Nanobody variants against a bacterial MaoC family dehydratase

A proline in a strongly acidic loop was the most distinctive residue of this site on a bacterial MaoC family dehydratase. The strands beside the loop added a mix of hydrophobic and charged side chains, and the binder was a 117-residue nanobody (VHH). Nothing here was measured: the structures were computed, and every statement about binding was inferred from them.

Target sequence, possibly one domain of the protein: MNQLSALTGSGNYFEDFAVGQRMRHARSATIDEVENNYISKQVMNTAQGHWNEEIMAGSPLGDGRLVFGLITGSMTVGLASQDTAENALRELGLDAVRFKAPVHHGDTITAYTEVLDIADDPERDDAGVVRFKHWGRNQHGDVVCELERLVQIKRRSHWRPQ

Starting nanobody: QVQLVESGGGLVQAGDSLRLSCAASGRTEDIVIMGWFRQAPGKERERVASILVADRSTDYADSVKGRFTISRDNAKRTLYLQMNTLKPEDTAVYYCAALLISAKLYWGQGTQVTVSS

Modelled complex:
């Protein structure tokens, strides 16, 4: 069961994460046409499914332009970041990105996280590394994207000793 | 999953140089950090040097700064440790380590370096 996270502010140093821990992040965000248009153009995504209402009318993926999948993925990471990366030193990688259902303008995304793995950091003694799985659900409960992220996170023992 | 094989260890005299190699095989594209560690008899294993694969940032333990250089050959998937001005206190088993994006940490079996006075 994915409980609402309480980690932001005081509980998201390396030592606070445990393998198998799951959380629902507190904020949701609606993706609208303006975000899809601006971002897709800025990154030169010219796929017609994001730009052309006439082609997308009556599409088996639903009427209207599709949101660019990496926008959905990026928002999922952003919605998770206060709980999982507030005390990050570095993001070491992002992978296993899958877009599992179409997203249209007006859809609202809620983000979720599971801690997949934890390791000591071979680069520095004052941090550890955490492997997260993130997924986004739309307002109907459908998973629309999944991804995995490796984050170098401060150890409380070295950065906030009390 | 990766396999790491160290080589280049041996017996040398103080002041000599030695170059260690670590050949990586398997899913080496998943490696995000590599490093060299060493363990002397009766001591804890300690970090010697590290390199981040993405931007090639390096870091060194204070005891080896200026004498040791870590580097990586992109094409050969090989990590190196150039050890100059060796001292008897550098005597240890040297291990190669790789952290993958999955958070799995892999180790080689080690290579012995012995520095006689």
């Amino acid at each position: 069961m994915n409980q609402l996270s309480a980690l932001t502010g005081s509980g998201n140093y390396f030592e606070d994460f445990a393998v198998g821990q799951r959380m629902r992040h507190a904020r949701s965000a609606t993706i609208d046409e303006v975000e899809n248009n601006y971002i897709s153009k800025q990154v030169m995504n010219t796929a017609q499914g994001h730009w052309n209402e006439e082609i997308m009318a009556g599409s088996p993926l639903g009427d209207g332009r599709l949101v660019f999948g990496l926008i959905t993925g990026s928002m999922t990471v952003g919605l998770a970041s206060q709980d999982t990366a507030e005390n990050a030193l570095r993001e070491l990688g992002l992978d296993a990105v899958r877009f599992k259902a179409p997203v249209h303008h007006g859809d609202t995304i809620t983000a979720y996280t599971e801690v997949l793995d934890i390791a000591d950091d071979p680069e520095r003694d004052d941090a550890g590394v955490v492997r997260f799985k993130h997924w986004g659900r739309n307002q109907h409960g459908d998973v629309v994207c999944e991804l995995e992220r490796l984050v170098q996170i401060k150890r409380r023992s070295h950065w906030r000793p009390q | 999953q990766v396999q790491l094989v160290e080589s280049g260890g041996g017996l040398v005299q103080a002041g000599d140089s030695l170059r260690l190699s670590c050949a990586a095989s398997g899913r080496t594209e998943d490696i995000v950090i590599m490093g060299w560690f060493r363990q002397a008899p009766g001591k804890e294993r300690e970090r010697v040097a590290s390199i981040l694969v993405a931007d090639r940032s390096t870091d060194y333990a204070d005891s080896v700064k200026g004498r040791f250089t870590i580097s990586r050959d992109n094409a050969k998937r090989t990590l190196y440790l150039q050890m100059n001005t060796l001292k008897p206190e550098d005597t240890a088993v040297y291990y190669c380590a790789a952290l993958l994006i999955s958070a799995k940490l892999y180790w080689g079996q080690g290579t012995q370096v012995t520095v006689s006075s």

Residues were numbered sequentially along each chain, without an antibody numbering scheme. In the starting model, the target's proline, P122, was surrounded by the nanobody's I33, F37, L99 and L105. Next to it, target E123 lay against the nanobody's I33, R47, S50 and L52. Salt bridges joined nanobody D55 to target R90 and nanobody K104 to target D117, while I101 in CDR3 rested on the target's strands.

A script chose the changes, all of which were in the nanobody. Each variant was built on and compared with the template, meaning the best design up to that point. The starting nanobody was the first template.

V32D, in CDR1, was predicted to be severely damaging. V32 had only grazed the target's L92 and L150, yet with aspartate there the nanobody could not be placed on the target with confidence. A carboxylate beside two leucines would give up water without finding a polar partner, which may explain why so light a contact mattered. The change was dropped.

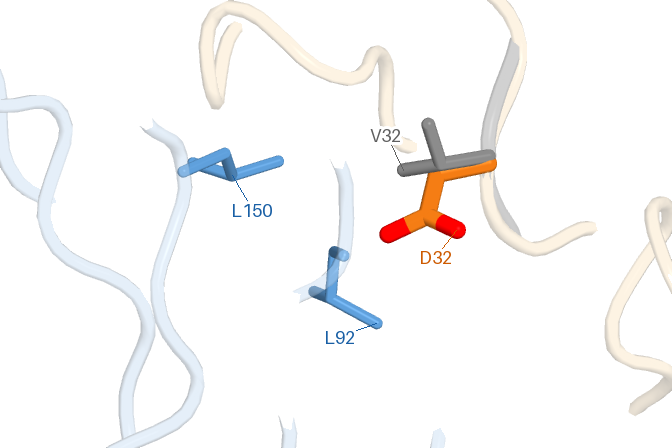
V32D laid onto the template's pose near target L92 and L150, with the old side chain in gray, the new one in orange and target residues in blue. Dashes in these pictures mark polar contacts in a single prediction; some don't hold up in repeat predictions, and the text doesn't count them.

L105E, in CDR3, gave a large predicted loss. L105 had packed against target P122, and the glutamate variant had no reliable docked position. The change replaced a hydrophobic partner of the proline ring and brought a negative charge toward an already acidic loop. Either effect could have contributed, and the template kept its leucine.

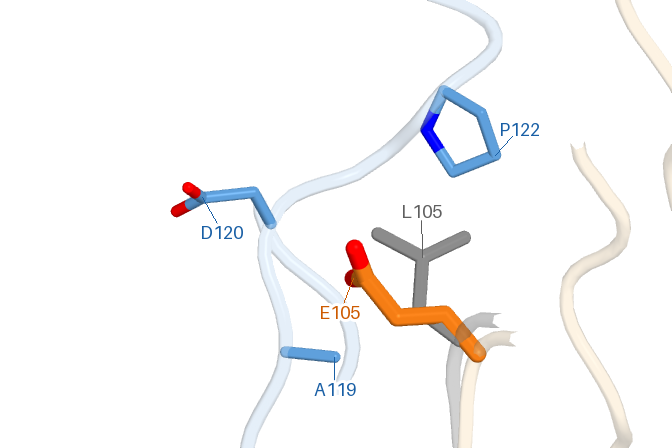
L105E laid onto the template's pose, with target A119, D120 and P122.

The variant combining L52Y in CDR2 with I101L in CDR3 was expected to be a much weaker binder. L52 had lain against target R90 and E123. I101 had touched target G93, D95 and L150, and its backbone had formed a hydrogen bond with target R131. The variant's placement was too uncertain to show what became of these contacts. Tyrosine added bulk and leucine moved a branch point, but their effects could not be separated, and neither was kept.

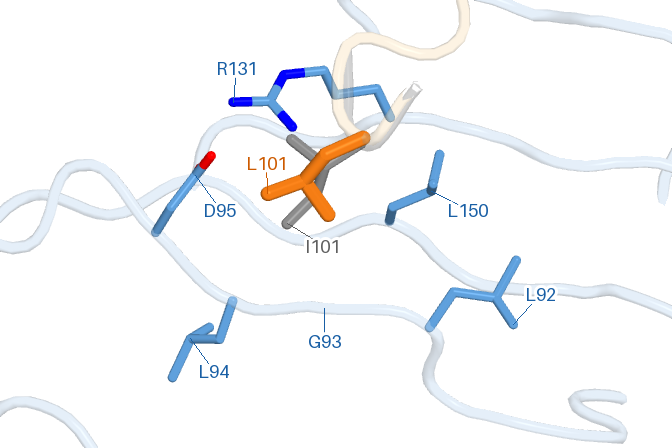
I101L, one of the two changes, with target L92, G93, L94, D95, R131 and L150.

D55G, in CDR2, was predicted to be damaging. D55 had formed a salt bridge with target R90, and without its side chain the model settled on no trustworthy arrangement. Loss of the charge pair was the simplest reading, although glycine could also have loosened the CDR loop. The aspartate stayed.

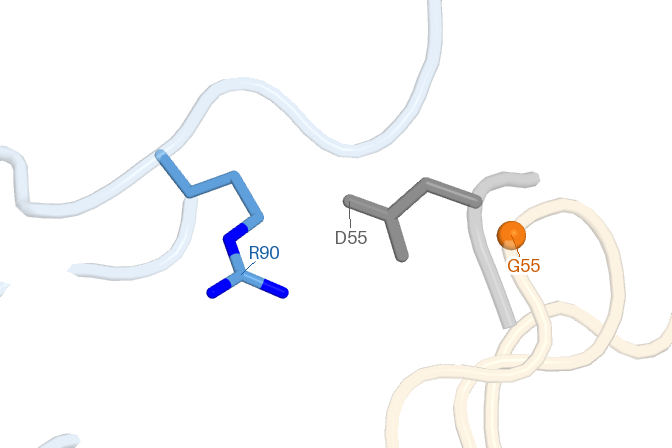
D55G beside target R90.

I101R was predicted to be advantageous. Where isoleucine had simply packed against target G93, D95 and L150, arginine formed a salt bridge with D95 and kept the backbone hydrogen bond to target R131. Elsewhere, nanobody V32 now packed against target L150, and nanobody A103 against target I118. Giving an exposed aspartate a partner of opposite charge probably outweighed the isoleucine's lost packing. This variant became the template.

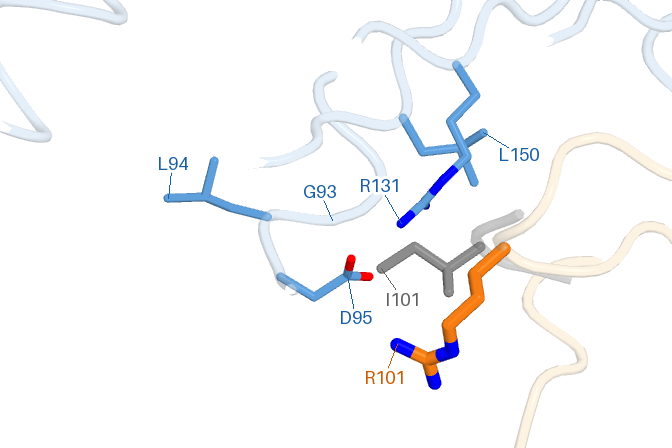
I101R with target G93, L94, D95, R131 and L150.

With I33Y, in CDR1, the predicted loss was large. I33 had spanned the target's L92, P122 and E123, linking a strand to the acidic loop, and the tyrosine variant could not be docked convincingly. A compact, branched side chain seemed to suit this space, which a long, rigid ring may have overfilled. The change was discarded.

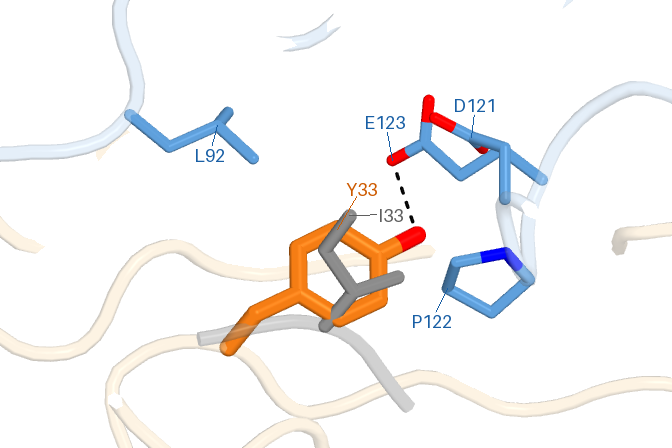
I33Y with target L92, D121, P122 and E123.

Together, I33M and L105R were predicted to be highly damaging. Both original residues had touched target P122, and I33 had also reached target L92 and E123. No dependable model of the new interface emerged. Arginine might seem a good match for an acidic loop, but position 105 faced the nonpolar proline ring, and methionine lacked isoleucine's branched shape. The loss could not be assigned to either change alone, and both were left behind.

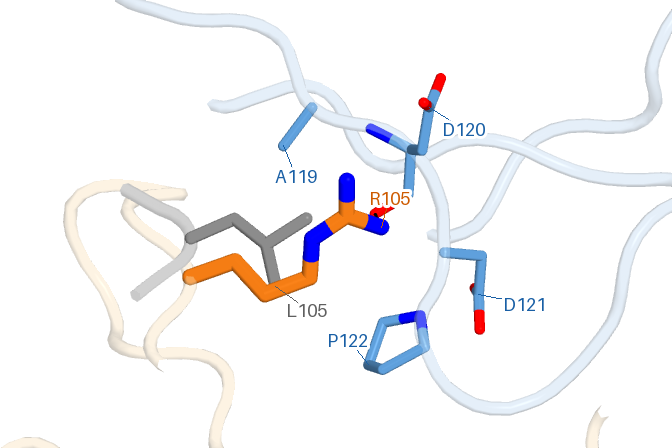
L105R, one of the two changes, with target A119, D120, D121 and P122.

S50T, in CDR2, was predicted to be tolerated, with essentially no change in binding. Threonine packed against target E123 as serine had, while nanobody I33 lost its contact with that glutamate. There appeared to be room for an extra methyl group but no net benefit from it, so the template retained serine.

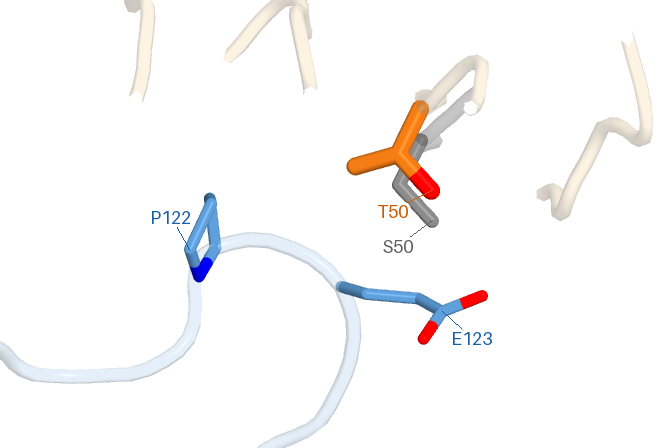
S50T with target P122 and E123.

Pairing L52K with L105N produced a large predicted loss. The two leucines had covered different parts of the target, L52 at R90 and E123 and L105 at P122, and the variant's position on the target was left unresolved. Lysine could in principle have paired with E123, whereas asparagine offered the proline a shorter, polar neighbor. The earlier loss with L105E made position 105 a plausible cause, but this variant did not isolate it. Neither change was carried forward.

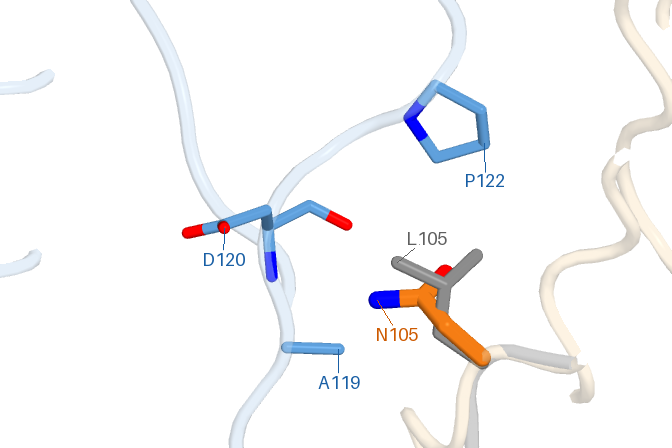
L105N, one of the two changes, laid onto the template's pose with target A119, D120 and P122.

The I33F variant was expected to bind far more weakly. Isoleucine's contacts with target L92, P122 and E123 gave way to a complex that could not be modelled with confidence. Since phenylalanine fared poorly just as tyrosine had, the tyrosine hydroxyl was unlikely to have been the whole problem. Size and shape seemed to matter here as well as hydrophobicity, and I33 remained.

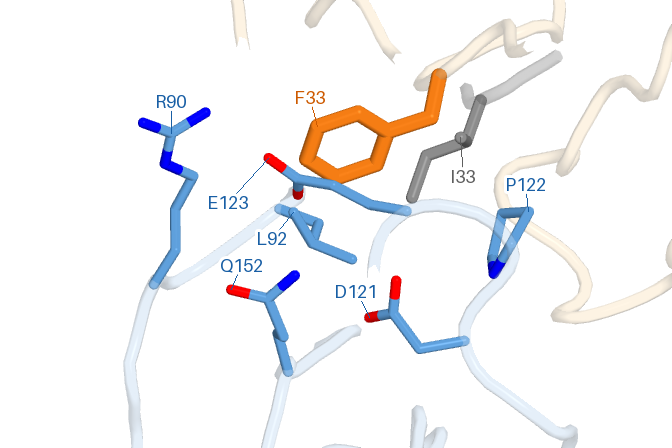
I33F with target R90, L92, D121, P122, E123 and Q152.

L99F, in CDR3, was also predicted to be severely damaging. L99 had fitted against target P122 and V129, and no credible docking was found with phenylalanine in its place. The side chain was still hydrophobic, so the likelier difficulty was fitting a broad, flat ring where the target's loop met its strands. The template was unchanged.

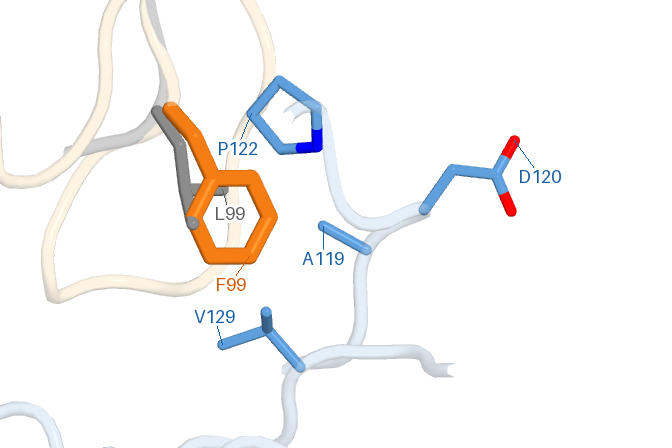
L99F laid onto the template's pose, with target A119, D120, P122 and V129.

For I33R, the prediction was a large loss. The variant had no well-defined position on the target, and so gave no evidence that arginine could pair with target E123. The old isoleucine had also served target L92 and P122, both poor neighbors for a charged group. Like the aromatic replacements, arginine was probably too large for this spot, and it was not adopted.

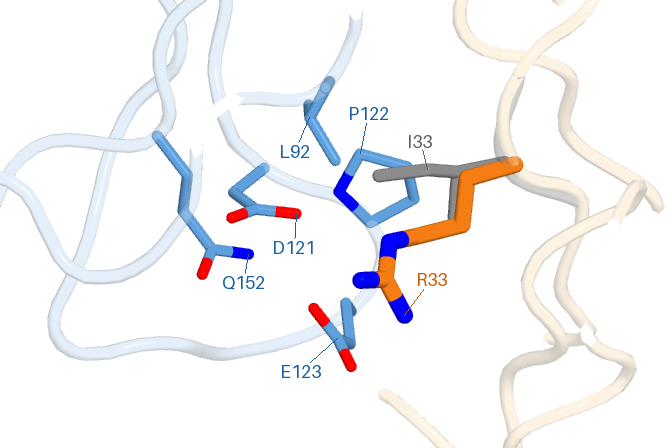
I33R laid onto the template's pose, with target L92, D121, P122, E123 and Q152.

R101W was expected to be a much weaker binder than the template. Tryptophan packed against target L92, G93 and L150 and preserved the backbone hydrogen bond to target R131. However, the salt bridge to target D95 disappeared, as did the contact between nanobody A103 and target I118. The new hydrophobic packing apparently could not make up for these losses. Together with the earlier step from isoleucine to arginine, this suggested that charge pairing was worth more than nonpolar bulk at this position. R101 was retained.

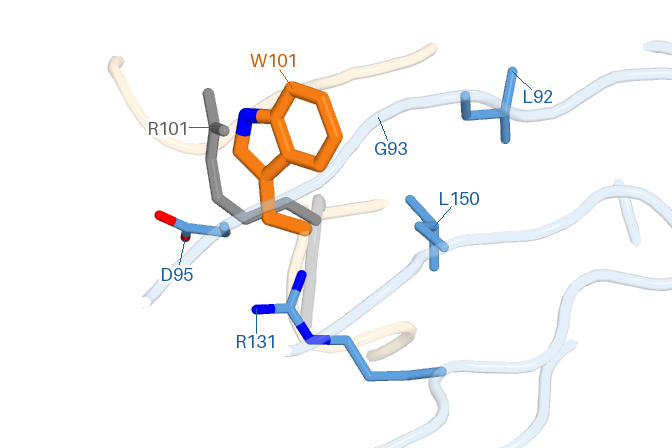
R101W with target L92, G93, D95, R131 and L150.

S102Q, in CDR3, brought a predicted gain. Serine had made only glancing contact with target D117 and R131, and the same was true of glutamine, so the contacts did not explain the improvement. The variant became the template, now carrying R101 and Q102.

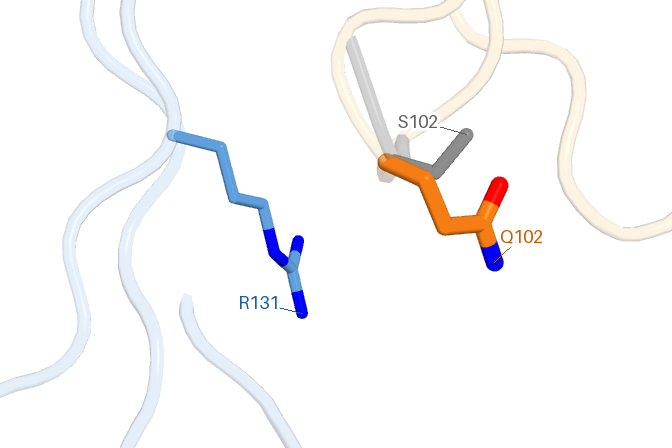
S102Q beside target R131.

L105M was predicted to be damaging. Methionine still packed against target P122, as leucine had, so the contacts alone did not account for the loss. Its flexible, unbranched chain may have fitted the ring less snugly. The setback was smaller than in the variants with a charged or polar residue here, consistent with a preference for a hydrophobic side chain, though two of those had carried a second change. Leucine stayed.

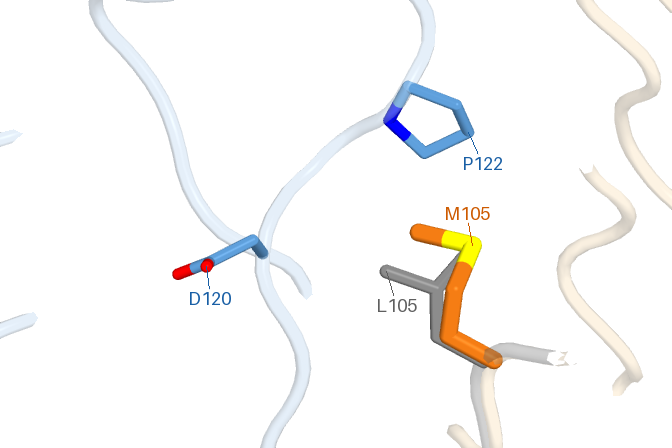
L105M with target D120 and P122.

L52R and S57G, both in CDR2, were together predicted to be advantageous. R52 kept leucine's packing against target R90 and E123 and added a salt bridge to E123, despite bringing its positive charge close to that of R90. S57 had only brushed R90, and G57 made no consistent contact with the target. The nanobody's framework residue R47 also gained a salt bridge to target D125. Better charge pairing with the acidic loop was a plausible explanation, but the glycine could have helped by altering the backbone, and neither change was tested alone. The earlier lysine at position 52 had been combined with L105N, so it neither confirmed nor excluded a benefit from positive charge. Both changes entered the template.

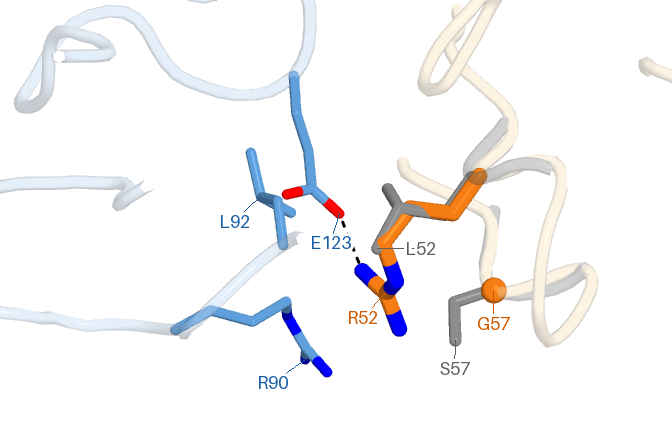
L52R and S57G with target R90, L92 and E123.

That template was the best design overall. It differed from the start by L52R, S57G, I101R and S102Q, had a confidently modelled interface, and was expected to be a much stronger binder than the starting nanobody.

Final nanobody: QVQLVESGGGLVQAGDSLRLSCAASGRTEDIVIMGWFRQAPGKERERVASIRVADRGTDYADSVKGRFTISRDNAKRTLYLQMNTLKPEDTAVYYCAALLRQAKLYWGQGTQVTVSS

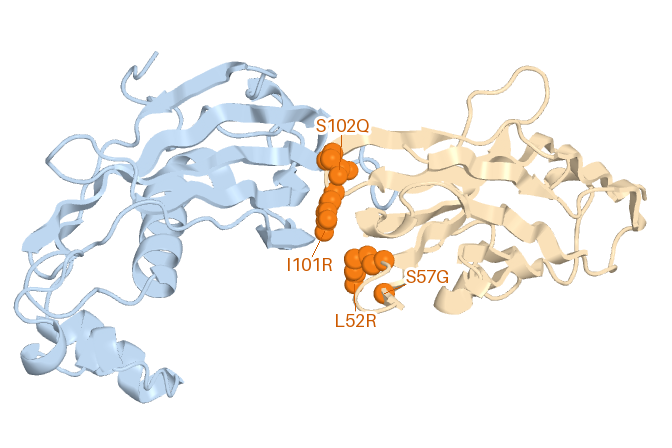
The whole final complex, with the target in pale blue, the nanobody in pale orange and the side chains that differ from the start as orange spheres.

Overall, the predictions favored a close-fitting hydrophobic center around target P122, supplied by the nanobody's I33, L99 and L105 along with F37, which was never varied. Branched aliphatic side chains did best: isoleucine at 33, which also reached target L92, leucine at 99, which also reached target V129, and leucine at 105. Nanobody V32 added a small nonpolar contact with target L150.

Around that center, the predictions favored complementary charges. The best-supported pairs were nanobody R101 with target D95 and nanobody D55 with target R90. The final model also paired nanobody R52, R47 and K104 with target E123, D125 and D117, respectively, although their separate contributions were not established. Serine and threonine served equally at nanobody position 50, and glutamine was preferred to serine at 102 for no evident structural reason.

The predictions argued against aromatic rings at nanobody positions 33, 99 and 101, against removing the acid at 55, and against even the mild swap to methionine at 105. They also disfavored the charges tried at 32, 33 and 105. Although the target's loop was acidic, the favored designs kept their positive charges within reach of carboxylates and left the surface facing the proline hydrophobic.